The target is a DUF1659 domain-containing protein from Bacillota.

Target sequence: MAIVSTELEGKVTLVLNNGVDGDGNTLTKSKSFSKLKPEATDEDIYSVISGMASLQEKPVVAVRKTEEYDLVDQA

Starting nanobody, numbered sequentially along the chain: QVQLVESGGGLVQPGGSLRLSCAASRSNISDYPYGWYRQAPGKERESVASHFDDDLTLYADSVKGRFTISRDNAKNTVYLQMNSLKPEDTAVYYCTTADLRRGLQSWGQGTQVTVSS

A model of the two together, with the target as the first chain:
Amino acid sequence: MAIVSTELEGKVTLVLNNGVDGDGNTLTKSKSFSKLKPEATDEDIYSVISGMASLQEKPVVAVRKTEEYDLVDQA
Amino acid sequence: QVQLVESGGGLVQPGGSLRLSCAASRSNISDYPYGWYRQAPGKERESVASHFDDDLTLYADSVKGRFTISRDNAKNTVYLQMNSLKPEDTAVYYCTTADLRRGLQSWGQGTQVTVSS
Repeated sequence: MAIVSTELEGKVTLVLNNGVDGDGNTLTKSKSFSKLKPEATDEDIYSVISGMASLQEKPVVAVRKTEEYDLVDQA
Repeated sequence: QVQLVESGGGLVQPGGSLRLSCAASRSNISDYPYGWYRQAPGKERESVASHFDDDLTLYADSVKGRFTISRDNAKNTVYLQMNSLKPEDTAVYYCTTADLRRGLQSWGQGTQVTVSS
């Protein structure tokens, strides 16, 4: 049995503060950029997307990176 | 890498309007977040408008309600419609896109907007 981990296309998600609800809980709004295998460092990804989102209208809460893998038996 | 060319800048009186254009090549503009920045003399460059999705477009507080970002996918072109212009809007305006896979931000050469009586 020869199990190989194969990286799938991942995504990056921009999460923005979207105010508070009537109970004081923080609301968020997000946008995901799917089908990516980022070649860049985490620092470069963060710098680019947070710079463009830095407009005070909705402050950045997070830049979230998601990676997925298949485990495949290559017997 | 995306190549960007801005046009449409000029001299306009306070209260006037201009529409800036940003022609993109080497990639479809719709594949990327895109936006406009500006830099006034003696000031740091600031983001003016950014489009991430049809339901996620952000504007600087100083331009909200006056400026509108849009695009024409058939022409691979981004626009900034600037209405009710004020002298403080005087700046060089830059079109930009983000390539998150490469961690790169592409910029045009800039177009000068001058608001003066």

Every structure and binding outcome here comes from prediction, and none from measurement.

The first mutant is F52R, in the binder's CDR2, where Phe52 rests against the target's Leu14, Phe33, Met52 and Ala53. One would expect this variant to bind far more weakly than the starting design. The model no longer finds a convincing way to dock it. Those four target residues are all nonpolar, so the likely problem is a charge placed where it has nothing to pair with.

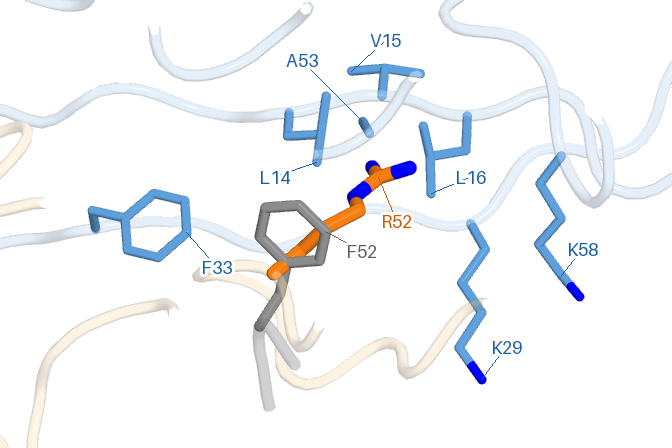
F52R overlaid on the earlier pose, with the old side chain gray, the new one orange, and target residues including Leu14, Phe33 and Ala53 blue. Each close-up shows one of several predicted models, with close polar atoms joined by dashes; the text counts only contacts that most of the models share.

D55Q+L56K+L100R changes two loops. In CDR2, Asp55 makes a backbone hydrogen bond to target Lys29 and Leu56 lies against target Leu16 and Lys29; in CDR3, Leu100 meets target Phe33, Val48 and Ile49. With these mutations, predicted affinity falls sharply, and no reliable pose emerges. Replacing two interface leucines with positive charges, one beside a target lysine, is a plausible cause.

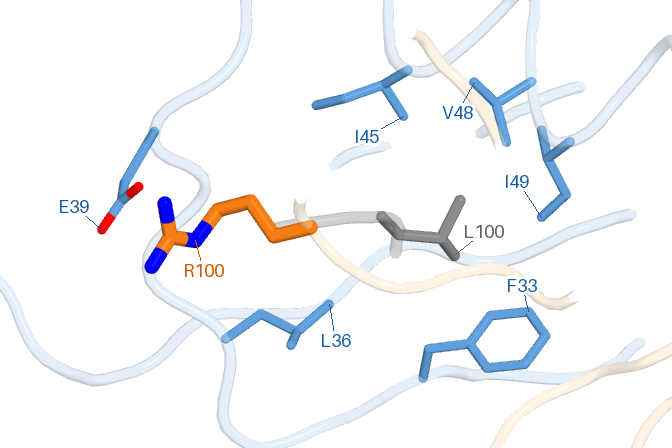
L100R overlaid on the earlier pose, near target Phe33, Val48 and Ile49.

S50F+D55A+L100P again alters the binder's Asp55 and Leu100, along with CDR2 Ser50, which hydrogen-bonds to the backbone of target Met52. The computed verdict is detrimental. The placement is too uncertain to read contacts from, but phenylalanine cannot supply serine's hydrogen bond, and proline may distort CDR3.

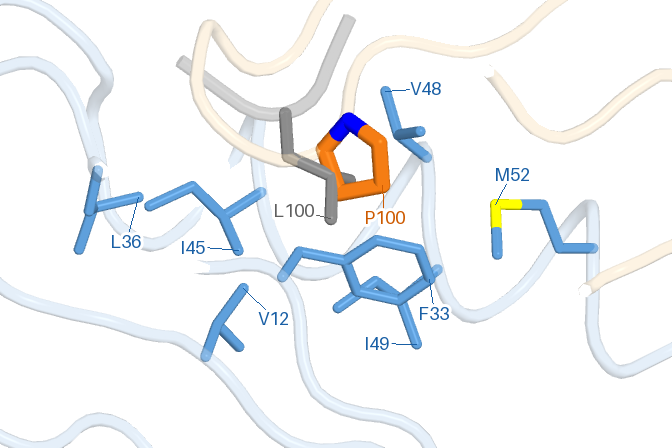
L100P with target Phe33, Val48, Ile49 and Met52.

D53G removes a CDR2 side chain that forms a salt bridge with target Lys31. My read of the prediction is a probable gain in affinity, and this becomes the running best. Gly53 only grazes that lysine, but the binder's Phe52 now reaches it, and its Asp55 gains a salt bridge to target Lys29. Glycine's flexibility may let the neighbouring residues settle more comfortably.

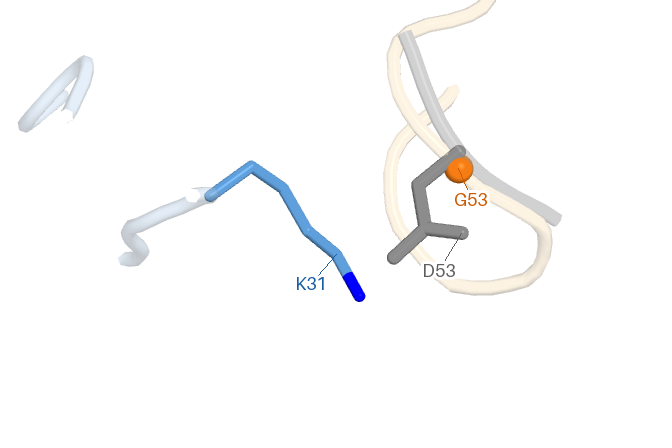
D53G beside target Lys31.

On that background comes Y32I+L58Y. Tyr32 in CDR1 just brushes target Phe33, while Leu58 in CDR2 sits against target Ala53, Leu55 and Lys58. One would expect weaker binding than the running best. The new Tyr58 hydrogen-bonds to target Glu57, but the binder's Tyr37 and Ser50 lose their bonds to the backbone of target Gly51 and Met52 and engage target Leu55. This suggests a shift into a less favorable seat.

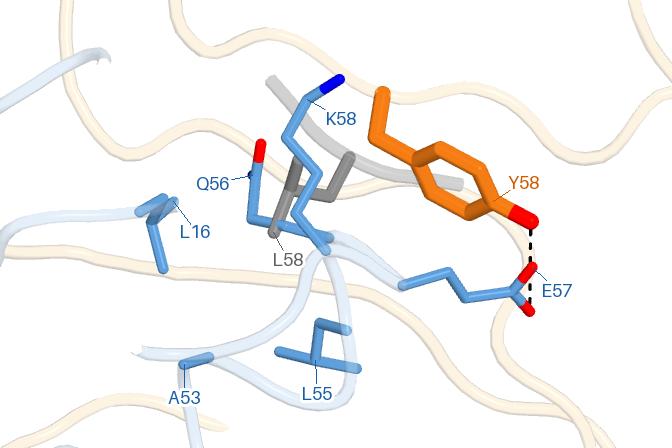
L58Y with target Leu55, Gln56, Glu57 and Lys58.

Y59R replaces a CDR2 tyrosine in only glancing contact with target Leu55. With this mutation, modelled affinity falls. Arg59 makes a backbone hydrogen bond to target Glu57 but no salt bridge, and the binder's Asp55 loses its bridge to target Lys29. The loop may be disturbed, though the contacts give no firm explanation.

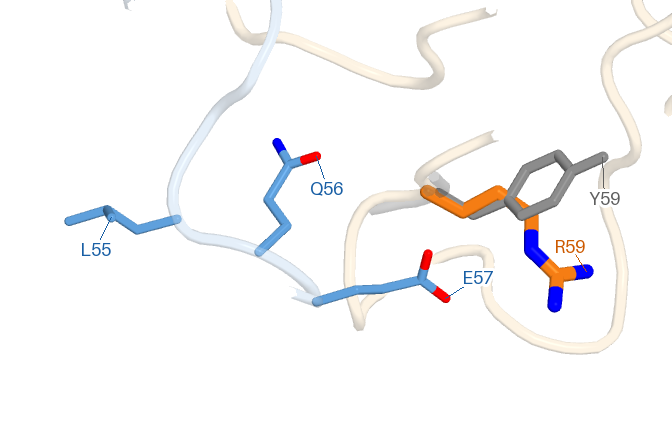
Y59R with target Leu55, Gln56 and Glu57.

F52I+T96R+Q105S changes the binder's Phe52, on its nonpolar patch, and two CDR3 residues: Thr96, against target Met52, and Gln105, which skims target Val48 and Met52. The predicted effect is inconsequential, so the running best stands. Ile52 keeps all of phenylalanine's partners, Arg96 makes only light contact, and Ser105 meets target Val48. An aliphatic residue seems tolerable at binder position 52, at least in this company.

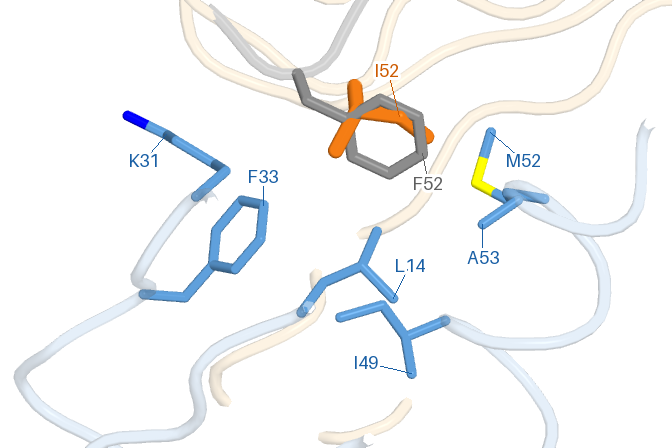
F52I with target Leu14, Phe33, Met52 and Ala53.

F52E+D55R+L58P falls entirely within CDR2. Phe52 covers the nonpolar patch, Asp55 pairs with target Lys29 and Lys31, and Leu58 contacts target Ala53, Leu55 and Lys58. I read the prediction as probably a large loss in affinity. There is no trustworthy docked structure. A buried carboxylate, an arginine facing lysines and a backbone constrained by proline could each contribute.

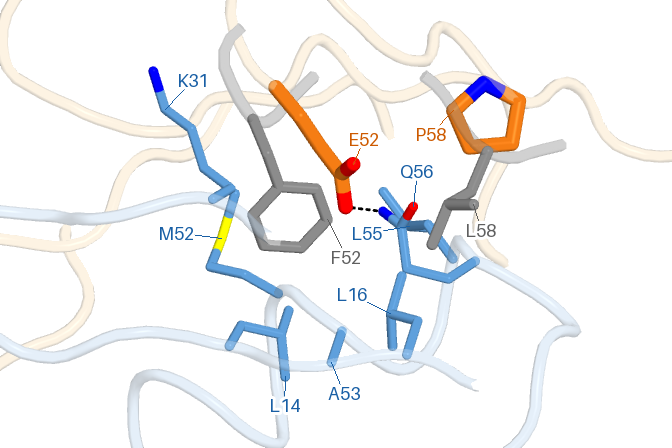
F52E+L58P with target Leu14, Leu16, Met52 and Leu55.

In L56A+Y59L+L100F, the binder's Leu56 starts against target Leu16, Lys29 and Lys31, its Tyr59 near target Leu55, and its Leu100 against target Phe33, Leu36 and Ile49. This variant is expected to bind more weakly. Phe100 finds nonpolar partners and Leu59 stays peripheral, but Ala56 scarcely reaches the target, and the binder's Phe52 loses target Lys31 and Phe33. I suspect the shortened side chain at 56, although it is not tested alone.

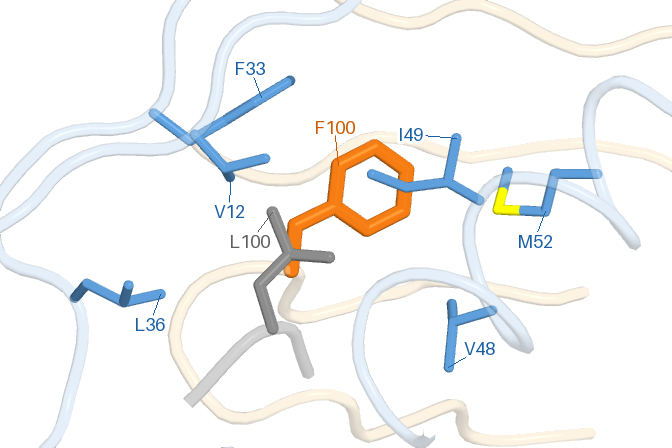
L100F with target Phe33, Val48, Ile49 and Met52.

F52R+A98F combines arginine in place of the binder's Phe52 with a larger residue at CDR3 Ala98, which touches target Val48 and Met52. Predicted affinity drops steeply, and the binder has no well-defined position. F52R had that effect by itself earlier, so this says little about Phe98 except that it offers no rescue.

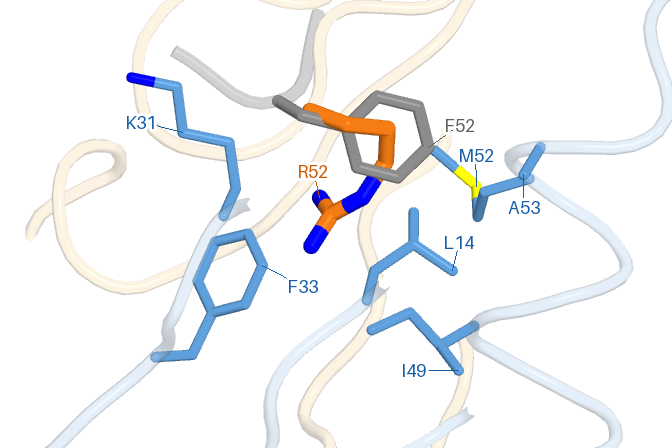
F52R overlaid on the earlier pose, near target Leu14, Phe33 and Met52.

Y32V+S50Y alters the binder's Tyr32, at the fringe of target Phe33, and its Ser50, bonded to the backbone of target Met52. The computed verdict is strongly detrimental. Again the docking is unresolved. Both mutants with an aromatic residue at binder position 50 behave this way, which hints that a ring does not fit so near the target's backbone.

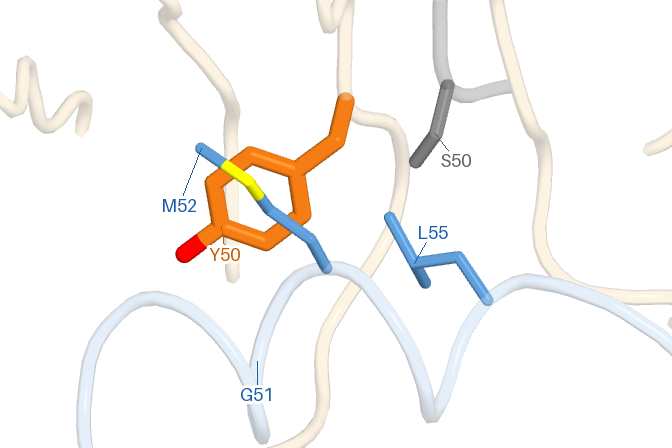
S50Y with target Gly51, Met52 and Leu55.

P33E+G103A changes CDR1 Pro33, which lies on target Phe33 and Met52, and CDR3 Gly103, which hovers by target Ala40, Asp44, Ile45 and Val48. The prediction points to a probable gain in affinity, and both mutations enter the running best. Glu33 retains target Phe33, while Ala103 settles against target Ala40, Asp44 and Ile45. Framework residues Tyr37 and Ser47 also gain hydrogen bonds to the backbone of target Met52. That closer fit may explain the gain, whichever mutation produces it.

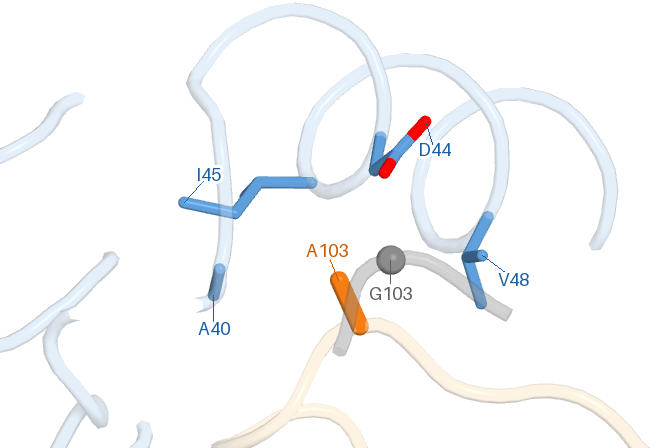
G103A with target Ala40, Asp44, Ile45 and Val48.

T57I+L100I+A103G returns that alanine to glycine. It also changes CDR2 Thr57, in faint contact with target Glu57, and the binder's Leu100, on target Phe33, Val48 and Ile49. One would expect tighter binding, and this becomes the running best. Ile57 has no consistent partner, Ile100 holds target Phe33 and Ile49, Gly103 loosens its contacts, and the binder's Ala98 gains target Met52. The contacts don't really explain the improvement, but Ala103 is evidently dispensable here.

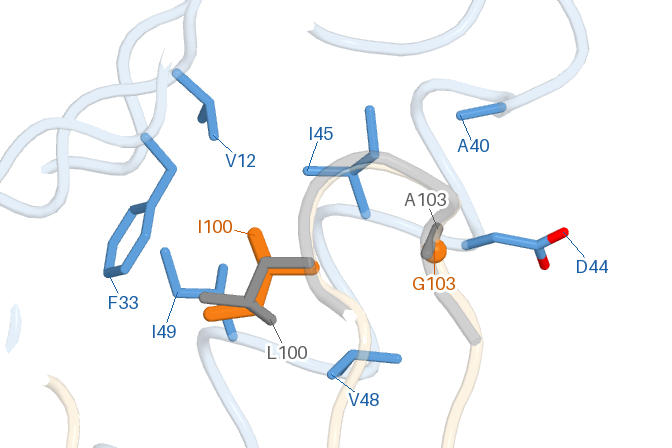
L100I+A103G with target Phe33, Ala40, Ile45 and Ile49.

F52I+L56Q changes two hydrophobic CDR2 residues: Phe52, on its usual patch, and Leu56, against target Leu16, Lys29 and Lys31. With this pair, computed affinity falls. Ile52 loses target Leu14, Gln56 only brushes the lysines, and the framework hydrogen bonds to target Met52 disappear. Since Ile52 was tolerated once, and every replacement of Leu56 has accompanied a loss, I lean toward the missing leucine as the cause.

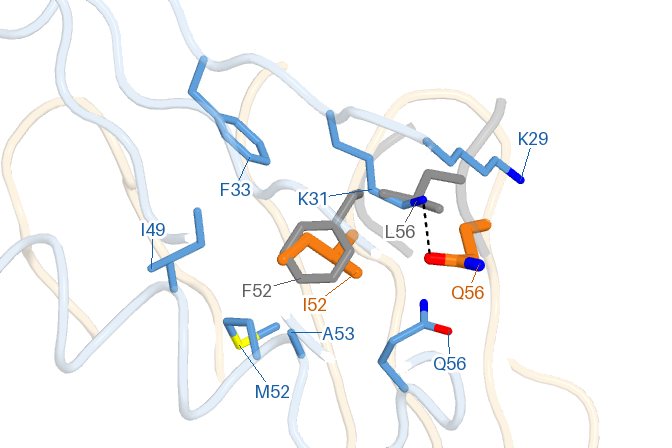
F52I+L56Q with target Lys29, Lys31, Phe33 and Met52.

G103Y puts a ring on the CDR3 glycine that lightly touches target Ala40, Asp44, Ile45 and Val48. The modelled verdict is severely detrimental. Tyr103 itself packs against target Leu36, Ala40, Asp44 and Ile45 and hydrogen-bonds to the backbone of target Lys37. Meanwhile, the binder's Tyr37, Ser47 and Ala98 all give up interactions with target Met52. Where alanine fitted, tyrosine probably acts as a wedge, making local contacts at the expense of central ones.

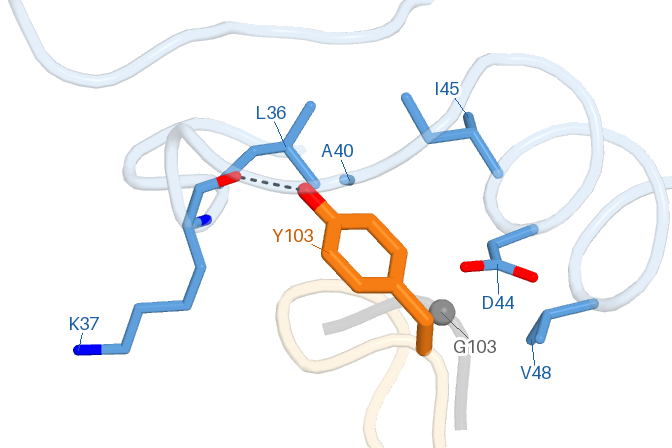
G103Y with target Leu36, Lys37, Ala40, Asp44 and Ile45.

R102S shortens a CDR3 arginine that forms a salt bridge with target Glu39 while lying against target Lys37. My read of the model is probably no real difference, and the arginine stays. Ser102 makes only slight contact with target Lys37 and Ala40. Losing an attraction and a repulsion together may roughly cancel out.

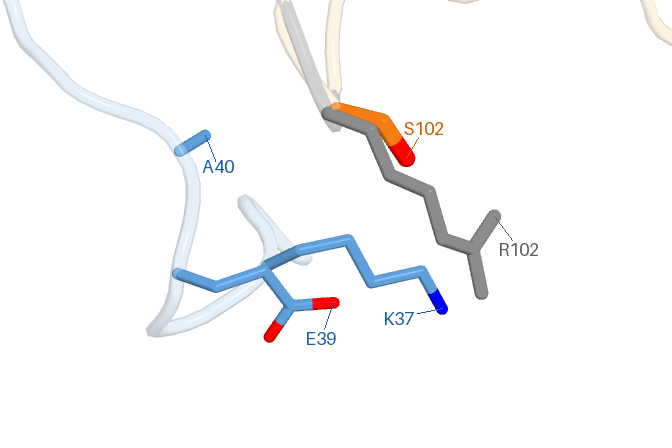
R102S with target Lys37, Glu39 and Ala40.

F52I+R101W+L104M joins the CDR2 isoleucine substitution to two in CDR3. Arg101 runs along target Phe33 through Leu36 and hydrogen-bonds to the backbone of target Ser34 and Lys37, while Leu104 grazes target Val48. One would expect much weaker binding. Ile52 and Met104 keep the old partners, but Trp101 spreads toward target Gly10 through Val12, and its backbone bonds move to target Glu39 and Ala40. The framework hydrogen bonds to target Met52 are lost, perhaps because a rearranged CDR3 tilts the binder.

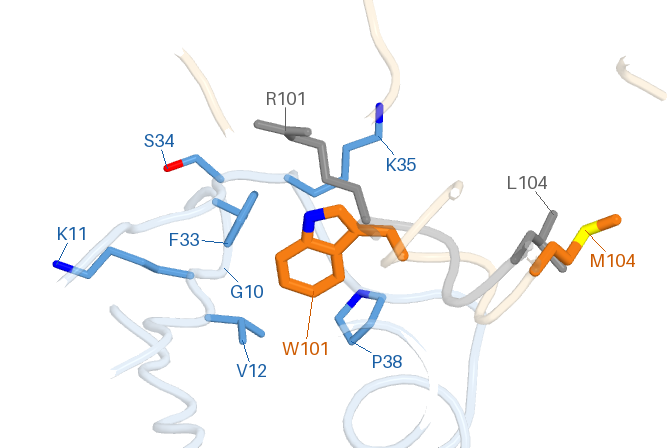
R101W+L104M with target Val12, Phe33, Ser34 and Lys35.

E33M+S50L+L58V changes the binder's Glu33, on target Phe33; its Ser50, bonded to the backbone of target Met52; and its Leu58, against target Leu16 and Leu55. Predicted affinity declines. Met33 adds nonpolar contacts, but Leu50 cannot make serine's bond, and Val58 leaves the two leucines for target Glu57 and Lys58. The binder's Ser47 also releases target Met52 and Leu55. These losses presumably outweigh the added packing.

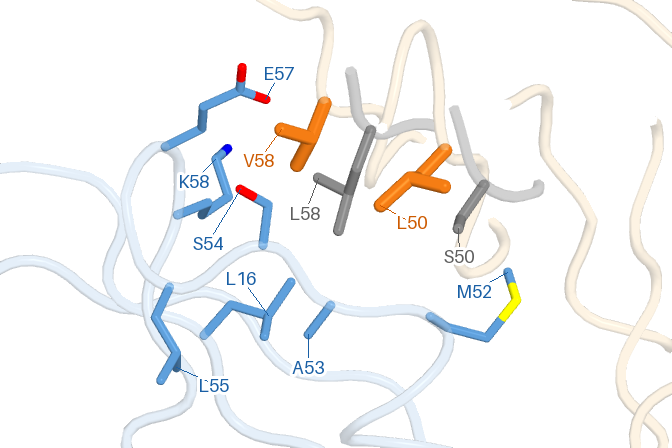
S50L+L58V with target Leu16, Met52, Leu55 and Glu57.

F52W+R102L+G103P alters the binder's Phe52 on the nonpolar patch, its Arg102 by target Lys37 and Glu39, and its Gly103 near target Asp44. I take the prediction as probably a large loss in affinity. Trp52 adds target Ile49 and Gln56, Leu102 forfeits the salt bridge, and Pro103 presses closer, while the binder's Ser47 loses target Met52 and Leu55. As serine was tolerated at 102, the bulk of Trp52 or the rigidity of Pro103 seems the likelier cause.

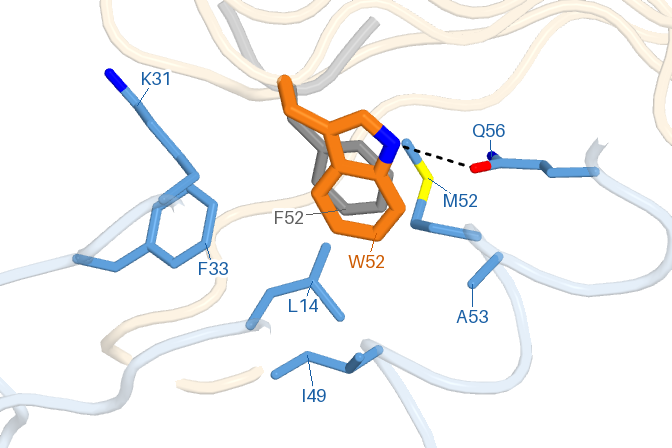
F52W with target Leu14, Phe33, Ile49, Met52 and Gln56.

The best design overall is therefore P33E+D53G+T57I+L100I. It is predicted to bind far better than the start, with moderate confidence in the modelled interface.

Final sequence: QVQLVESGGGLVQPGGSLRLSCAASRSNISDYEYGWYRQAPGKERESVASHFGDDLILYADSVKGRFTISRDNAKNTVYLQMNSLKPEDTAVYYCTTADIRRGLQSWGQGTQVTVSS

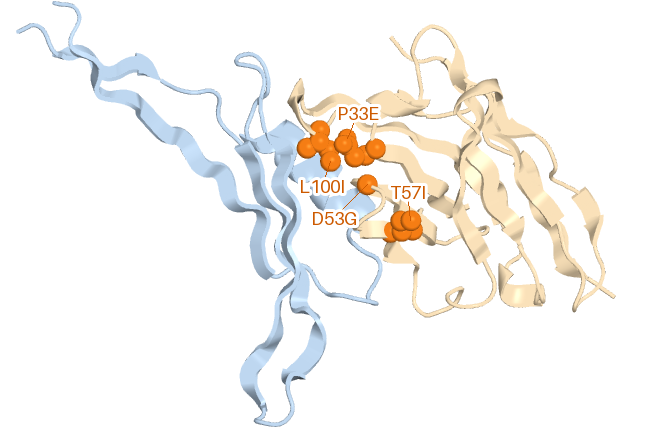
The final complex, with the target pale blue, the binder pale orange, and side chains that differ from the start as orange spheres.

For this target, the predictions favor moderately sized hydrophobic side chains around a set of hydrogen bonds to its backbone. The binder's Phe52 covers target Leu14, Phe33, Met52 and Ala53, its Leu56 and Leu58 share target Leu16, and its Ile100 meets target Phe33 and Ile49. The hydroxyl-bearing Tyr37, Ser47 and Ser50 of the binder hold the backbone at target Met52. Around that core, the preferred binder has a flexible Gly53, an acidic Asp55 near target Lys29 and Lys31, and Arg101 along target Phe33 through Lys37. Its Glu33, Ile57 and Ile100 arrived in combinations, so their individual worth is uncertain, and its Arg102 appears replaceable.

The clearest things to avoid in the binder, each predicted to hurt by itself, are arginine at 52 or 59 and tyrosine at 103, where glycine or alanine fits. The combined mutants also argue, less directly, against enlarging Ser50 or replacing Leu56 and Leu58. Extra contacts at a mutated residue tend not to pay in these models when the framework's hold around target Met52 loosens in exchange.